Interviewer: A tryptophan sits in a loop of our target, a DUF985 domain-containing protein from oysters (Ostreidae).

The target sequence is: MSADEEIDHLVRSLELIPHPEGGYFGEQYRTDRQVTFIQPNKFDGPRDGGSCIYYLLKSGKYVSFHLPLFDEIFLWHAGGPAKIYTIDNEGKLTQSILGDTLKNGDYRYQVTVRHDTWYAVEPMEQTQYVLFGAVVIPGWALQDWTQGKRADLLEKFPQHGELIKRLCKE

The starting binder, a nanobody, is: QVQLVESGGGLVQAGGSLRLSCAASGFISNDAWMYWYRQAPGKEREWVAAIFGEDDAKEYADSVKGRFTISRDNAKNTVYLQMNSLKPEDTAVYYCYVLTRRDYWGQGTQVTVSA

In silico complex, binder last:
């Protein structure tokens, strides 16, 4: 089965829909209870306790640098590996590889990105597609993340200029 | 609370056109993600068109690409689906779906394309 046939099969079978940054996603679970936080936070009111999606990311596409208020756990499911880049508040860059640990010991089936951390995701060069799960705590909401703008992030993190030019929206 | 009301469905002959509207009651942010779905008898619901964010980026299912056009008017809180060169295979109930803070579904509007 070609990569394109696998993608079509997954999109239909998992009922995935287009994501604005390319690729496809679908929510598989969302709690029916709301939470508020005891610790200081930036949410403007209660949120659902958690949500979980499938995300299918294709070769040549990427999830651009953005800053969520929520925690996110990435769970590798199928396809090839993908890189997850994080930049913390001090400007420290970390790179993780989401993928099949049985194929490469540096790959991880599961990667966590803490709240208030800039992150981006791209398939590795050999990857035709990657299917992963994403658990979001508290549940995902459109207003709970800020898309990074290239000029702003270049000013904030000039030491990472090459990566930012590649993985940020204008 | 947001309610979505679809309109513009009906009976049309193959090759014809229809324009569907989905009017929202209540506030929808300019960066909302909006989709049209359809469900034919005996089949699962499938998306056909999507429009995203402030730049109105658009995506279409292969089966409708080149024939359908999604658009929106933020001042009217309305999303549209212009359907041209209609085929009998396009016969379905068409639903509006809006994702913002929560997801919202409309009640659907029937489109029937006769041979």
């Amino acid at each position: 089965m070609s990569a394109d046939e696998e993608i079509d099969h997954l999109v239909r079978s998992l009922e995935l829909i287009p994501h604005p940054e390319g690729g496809y996603f679908g929510e598989q679970y969302r709690t029916d209870r709301q939470v508020t936080f005891i610790q200081p936070n930036k949410f403007d009111g209660p949120r659902d306790g958690g949500s979980c999606i499938y995300y299918l990311l294709k070769s040549g596409k990427y999830v651009s640098f953005h800053l969520p208020l929520f925690d996110e756990i990435f769970l590798w499911h199928a396809g090839g590996p993908a890189k997850i880049y994080t930049i913390d508040n001090e400007g420290k860059l970390t790179q993780s590889i989401l993928g099949d640990t049985l194929k490469n010991g540096d790959y991880r089936y599961q990667v966590t990105v803490r709240h208030d951390t800039w992150y981006a995701v791209e398939p590795m060069e050999q990857t035709q597609y990657v299917l992963f799960g994403a658990v979001v705590i508290p549940g995902w909401a459109l207003q709970d993340w800020t898309q990074g703008k290239r000029a702003d992030l270049l000013e904030k993190f000039p030491q990472h200029g090459e990566l930012i030019k590649r993985l940020c929206k204008e | 609370q947001v309610q979505l009301v679809e309109s513009g469905g009906g009976l049309v002959q193959a090759g014809g056109s229809l324009r569907l509207s989905c009017a929202a009651s209540g506030f929808i942010s300019n960066d909302a993600w909006m989709y049209w779905y359809r469900q034919a008898p005996g089949k699962e619901r499938e998306w056909v068109a999507a429009i995203f964010g402030e730049d109105d980026a658009k995506e279409y299912a292969d089966s409708v690409k080149g024939r359908f056009t999604i658009s929106r008017d933020n001042a009217k809180n309305t999303v549209y689906l212009q359907m041209n060169s209609l085929k009998p295979e396009d016969t379905a109930v068409y639903y509006c779906y809006v994702l913002t803070r929560r997801d919202y579904w409309g009640q659907g509007t029937q489109v029937t394309v006769s041979a």

How does it meet that tryptophan?

Designer: Every structure and outcome here is predicted, with no binding measurements behind it. The tryptophan, target Trp140, lies against binder Trp33 and Leu99. The binder also covers a target stretch from Ile17 to Pro20.

Interviewer: Does binding rise with F52V, in the binder's CDR2?

Designer: No, predicted binding falls sharply. Phe52 rests on target Pro18, His19 and Pro20, and the mutant has no reliable placement. Valine is probably too short to cover those rings.

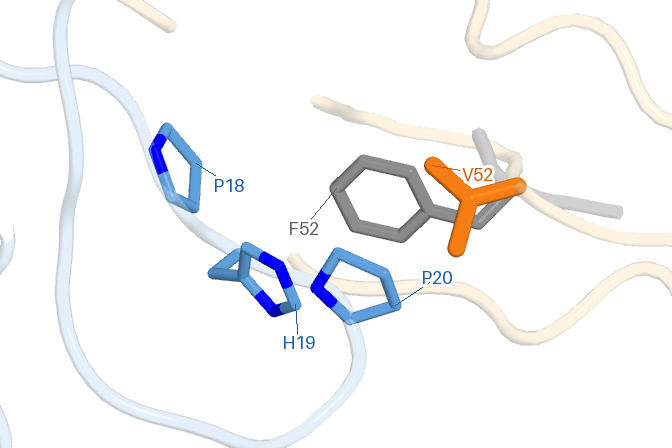
F52V, with the old side chain in gray, the new one in orange, and target Pro18, His19 and Pro20 in blue. Throughout, dashed lines are the polar contacts of just the one model drawn; a bond that most other predictions lack is treated as absent in the text.

Interviewer: How does D31E, in CDR1, change engagement?

Designer: Modelled engagement is about unchanged. Asp31 lies against target Leu142, while the longer glutamate only grazes it. Asp31 stays.

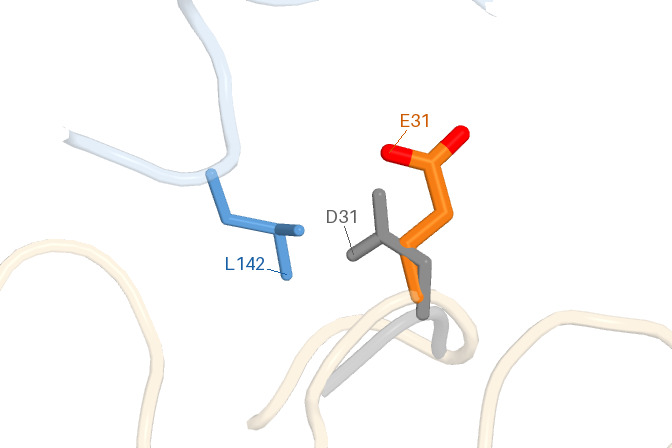
D31E beside target Leu142.

Interviewer: Does the CDR3 mutant L99W lose affinity?

Designer: No, predicted affinity is preserved. Tryptophan keeps leucine's contact with target Trp140 and also reaches Glu27, but the added contact brings no clear benefit, so Leu99 stays.

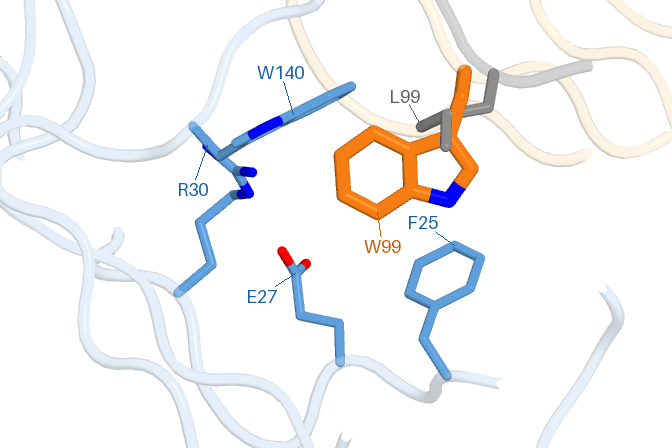
L99W with target Phe25, Glu27, Arg30 and Trp140.

Interviewer: Do W33F, Y35I and E59F together favour binding?

Designer: They strongly disfavour it in the prediction, leaving no dependable pose. In CDR1, Trp33 ordinarily contacts target His19, Pro20, Phe25, Trp140 and Leu142, while Tyr35 meets Ile17 and hydrogen-bonds to the Pro18 backbone. Glu59, in CDR2, touches that proline too. Smaller CDR1 side chains may cost packing and the hydrogen bond, but no single mutation can be blamed.

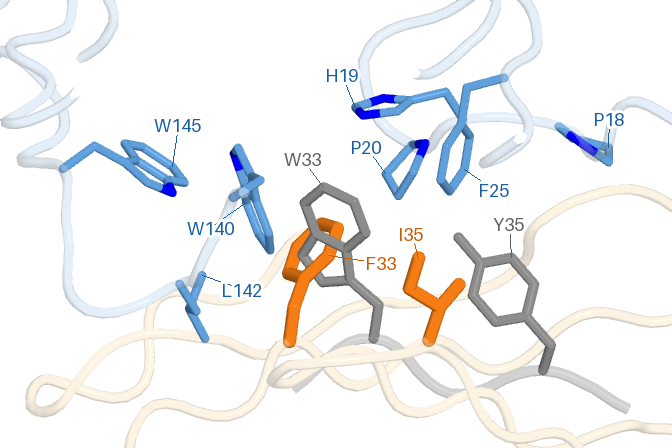
W33F and Y35I with target residues including Pro18, His19, Phe25 and Trp140.

Interviewer: Does binding rise after A57P, in CDR2?

Designer: No, computed binding drops steeply, and the pose becomes uncertain. Ala57 has no steady target contact, so contacts don't explain this. Proline may restrict the backbone unfavourably in this version of the loop.

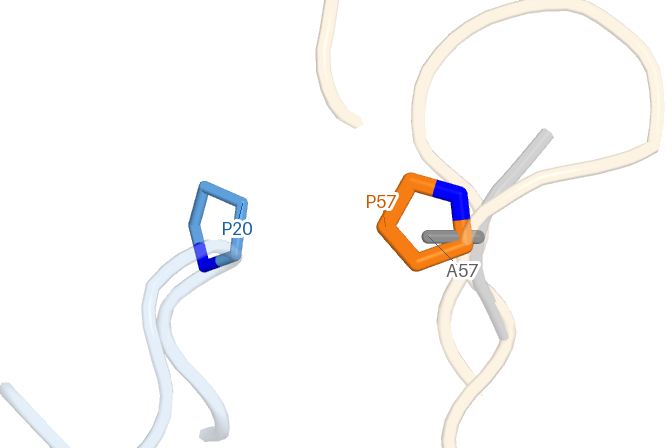
A57P laid onto the earlier design's pose, with target Pro20.

Interviewer: What does F52Q do to engagement?

Designer: It greatly weakens predicted engagement, with no convincing placement. Glutamine is longer than valine, but its polar amide seems a poor substitute for a ring against target Pro18, His19 and Pro20.

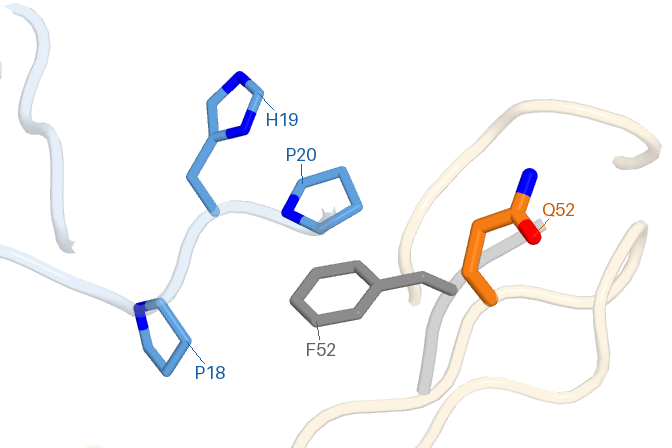
F52Q laid onto the earlier design's pose, with target Pro18, His19 and Pro20.

Interviewer: Does R101E, in CDR3, cost affinity?

Designer: No, it gains predicted affinity and joins the working design. Arg101 leans on target Gln143, whereas glutamate only brushes Ala141 and Gln143. Those light contacts don't explain the gain, though the charge reversal might.

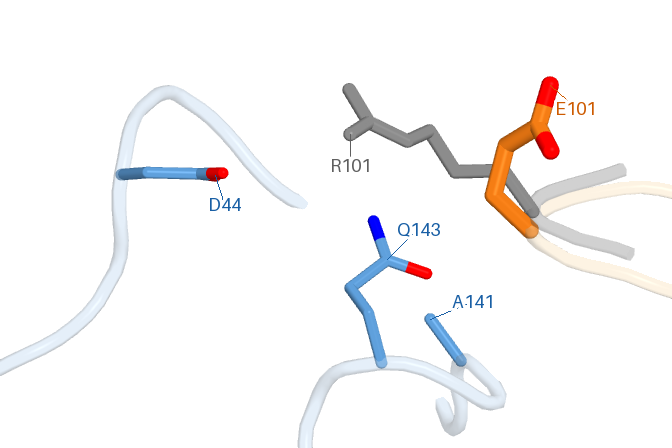
R101E with target Asp44, Ala141 and Gln143.

Interviewer: Does D31H favour binding or disfavour it?

Designer: The prediction disfavours it, so Asp31 stays. In the working design Asp31 only skims target Leu142, and histidine does the same, leaving the cause unclear.

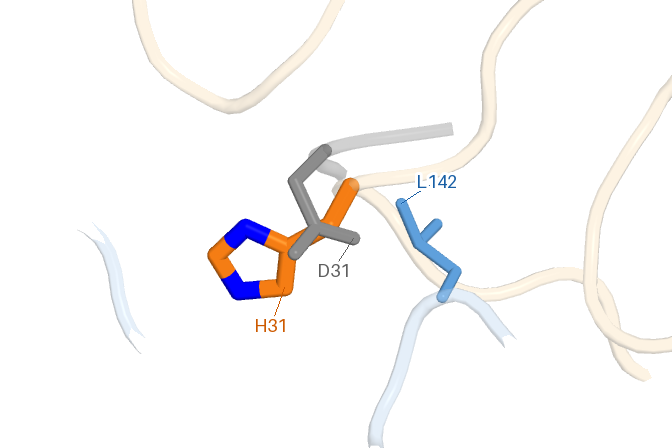
D31H beside target Leu142.

Interviewer: Take A32P and Y35H in CDR1, with Y97Q in CDR3. Does binding rise?

Designer: No, it is predicted to fall a long way, with no trustworthy pose. Ala32 lightly touches target Leu142, and Tyr97 lightly touches target Ile17. Tyr35 supplies firmer Ile17 packing and the Pro18 hydrogen bond. Losing the tyrosines or stiffening the loop could each contribute.

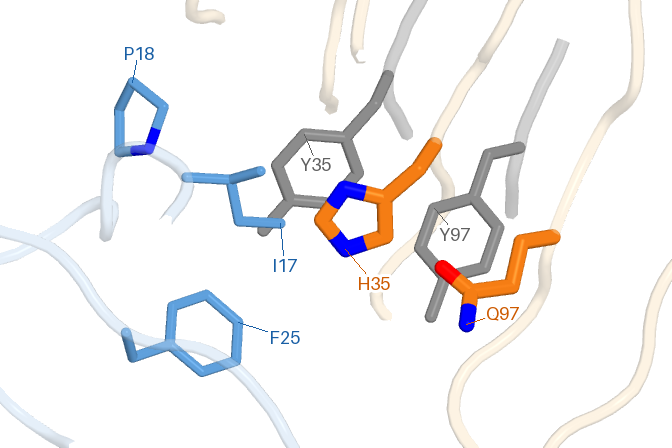
Y35H and Y97Q with target Ile17, Pro18 and Phe25.

Interviewer: How does W33K affect engagement?

Designer: It severely weakens modelled engagement, and the mutant finds no clear placement. Trp33 spreads its indole across target His19, Pro20, Phe25, Trp140 and Leu142. A thin, charged lysine presumably suits that largely nonpolar patch badly.

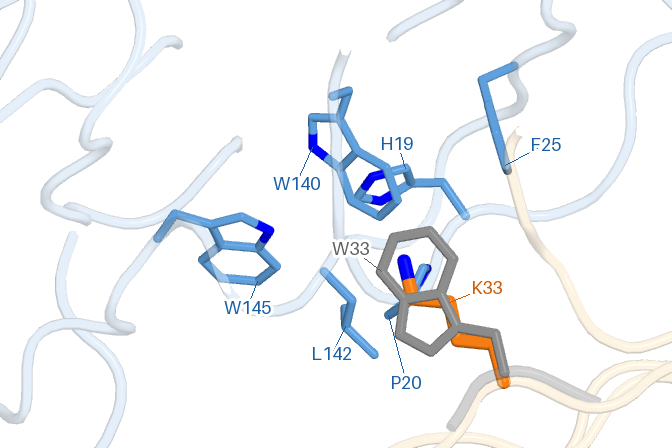
W33K laid onto the earlier design's pose, with target residues including His19, Pro20, Phe25 and Trp140.

Interviewer: Does the F52L mutant lose affinity?

Designer: Yes, the predicted loss is large, and the pose is unreliable. Leucine is hydrophobic, yet fares like valine and glutamine. That suggests target Pro18, His19 and Pro20 want a flat aromatic face, a common partner for proline rings.

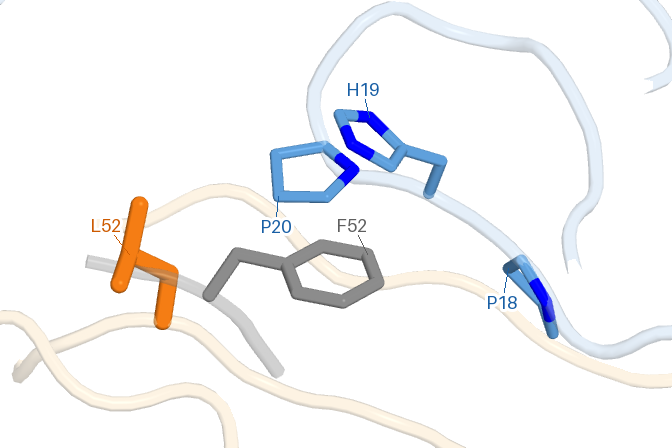
F52L laid onto the earlier design's pose, with target Pro18, His19 and Pro20.

Interviewer: Is D103P, in CDR3, favourable for binding?

Designer: Yes, the prediction favours it, and it enters the working design. Asp103 has no steady contact, while proline settles against target Glu27 and Arg30. Elsewhere, binder Trp33 gains target Trp145, binder Trp47 gains target Tyr24, and binder Arg45 makes a backbone hydrogen bond to target Glu15. Binder Glu44 no longer sits near that like-charged glutamate. Proline may help both by packing and by reshaping the loop.

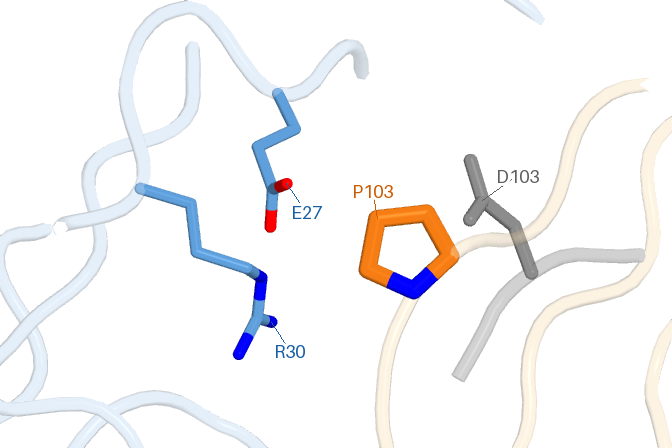
D103P with target Glu27 and Arg30.

Interviewer: Does binding rise with the reversal, E101R?

Designer: No, predicted binding falls, so Glu101 stays. Glutamate grazes target Arg30 and the loop from Trp140 to Gln143. Arginine rests on Gln143 and forms a salt bridge with target Asp44, but it also approaches target Arg47, and binder Pro103 loses target Glu27. Repulsion and lost packing may outweigh the salt bridge.

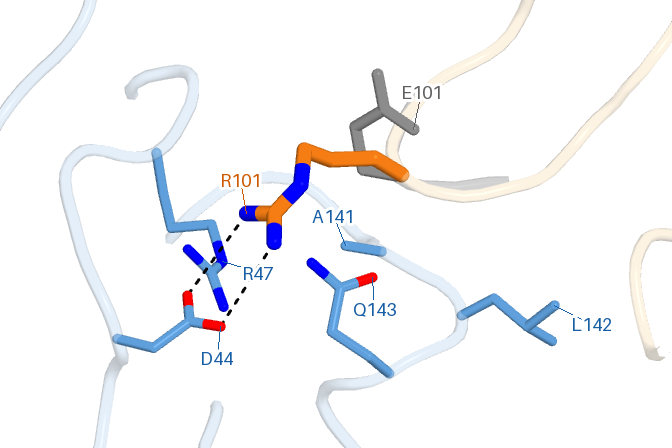
E101R with target Asp44, Arg47, Ala141, Leu142 and Gln143.

Interviewer: How do D56N and A57P in CDR2, plus T100S in CDR3, change engagement?

Designer: They strengthen predicted engagement, and all three are carried forward. Asn56 reaches target Pro20, where Asp56 has no steady contact. Pro57, like alanine, makes no lasting contact, and Ser100 keeps threonine's backbone-to-backbone hydrogen bond with target Leu142. The gain comes although binder Trp33 loses target Leu142 and Trp145, binder Tyr35 loses packing against target Pro18, and binder Glu44 again nears target Glu15. No one mutation earns the credit. Since A57P alone does badly in the starting design, its effect seems to depend on the surrounding sequence.

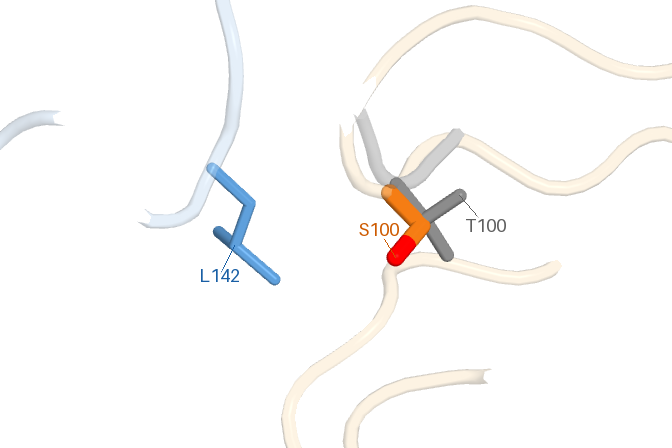
T100S beside target Leu142.

Interviewer: Does L99I lose affinity?

Designer: No, expected affinity holds about level. Both isomers contact target Phe25 and Trp140, and binder Trp33 regains target Leu142. With no clear gain, Leu99 stays.

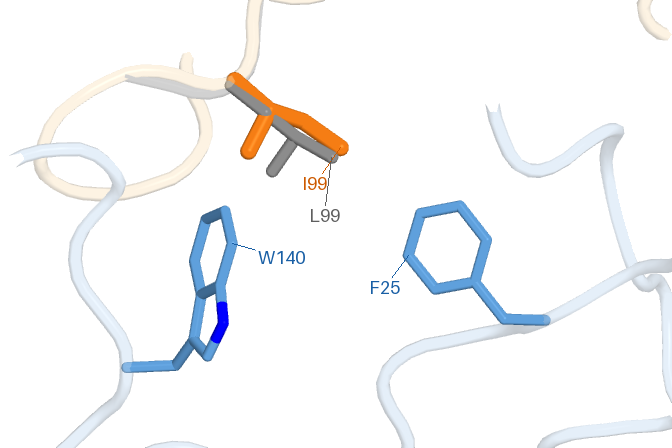
L99I with target Phe25 and Trp140.

Interviewer: Does Y35E favour binding or disfavour it?

Designer: It disfavours predicted binding. Glutamate scarcely reaches target Ile17 and lacks tyrosine's hydrogen bond to the Pro18 backbone. Binder Trp33 regains target Leu142, but Phe52 loses target Pro18 and His19, and Leu99 loses target Phe25. The tyrosine seems to help seat its neighbours.

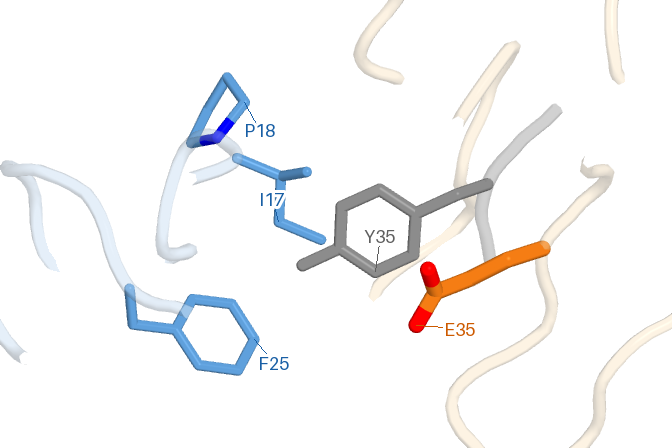
Y35E with target Ile17, Pro18 and Phe25.

Interviewer: Which design comes out best overall?

Designer: The one carrying D56N, A57P, T100S, R101E and D103P. It is predicted to do far better than the start, with a confidently modelled interface.

Its sequence is: QVQLVESGGGLVQAGGSLRLSCAASGFISNDAWMYWYRQAPGKEREWVAAIFGEDNPKEYADSVKGRFTISRDNAKNTVYLQMNSLKPEDTAVYYCYVLSERPYWGQGTQVTVSA

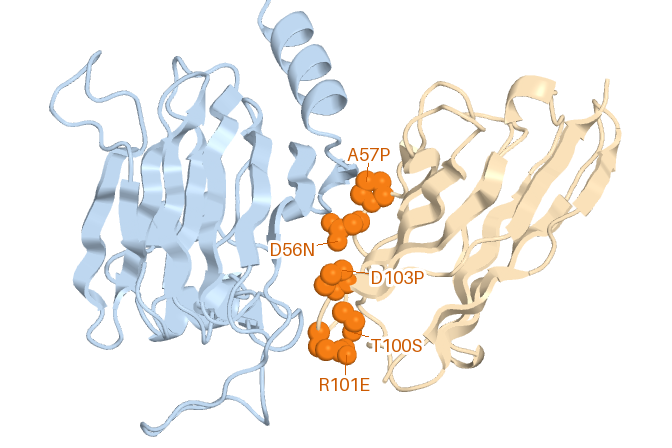
The whole final complex, with the target in pale blue, the binder in pale orange and side chains that differ from the start as orange spheres.

Interviewer: What does this target want from a binder?

Designer: The predictions favour an aromatic core: Trp33 against target His19, Pro20, Phe25 and Trp140, Phe52 over target Pro18 to Pro20, and Tyr35 on target Ile17 with its hydrogen bond to Pro18. Binder Tyr37, Trp47 and Tyr97 also surround that isoleucine, and Asn56 meets target Pro20.

In CDR3, they favour a hydrophobic residue at 99 against target Trp140, with leucine, isoleucine and tryptophan all tolerated. Position 100 bonds to target Leu142 through its backbone. Glutamate is preferred to arginine at 101, and proline to aspartate at 103, beside target Arg30. Binder Arg102 forms a salt bridge with target Asp48, though no mutant tests it.

The predictions argue against nonaromatic residues at 52, lysine at 33, glutamate at 35 and histidine at 31. They support Pro57 only alongside the other retained mutations.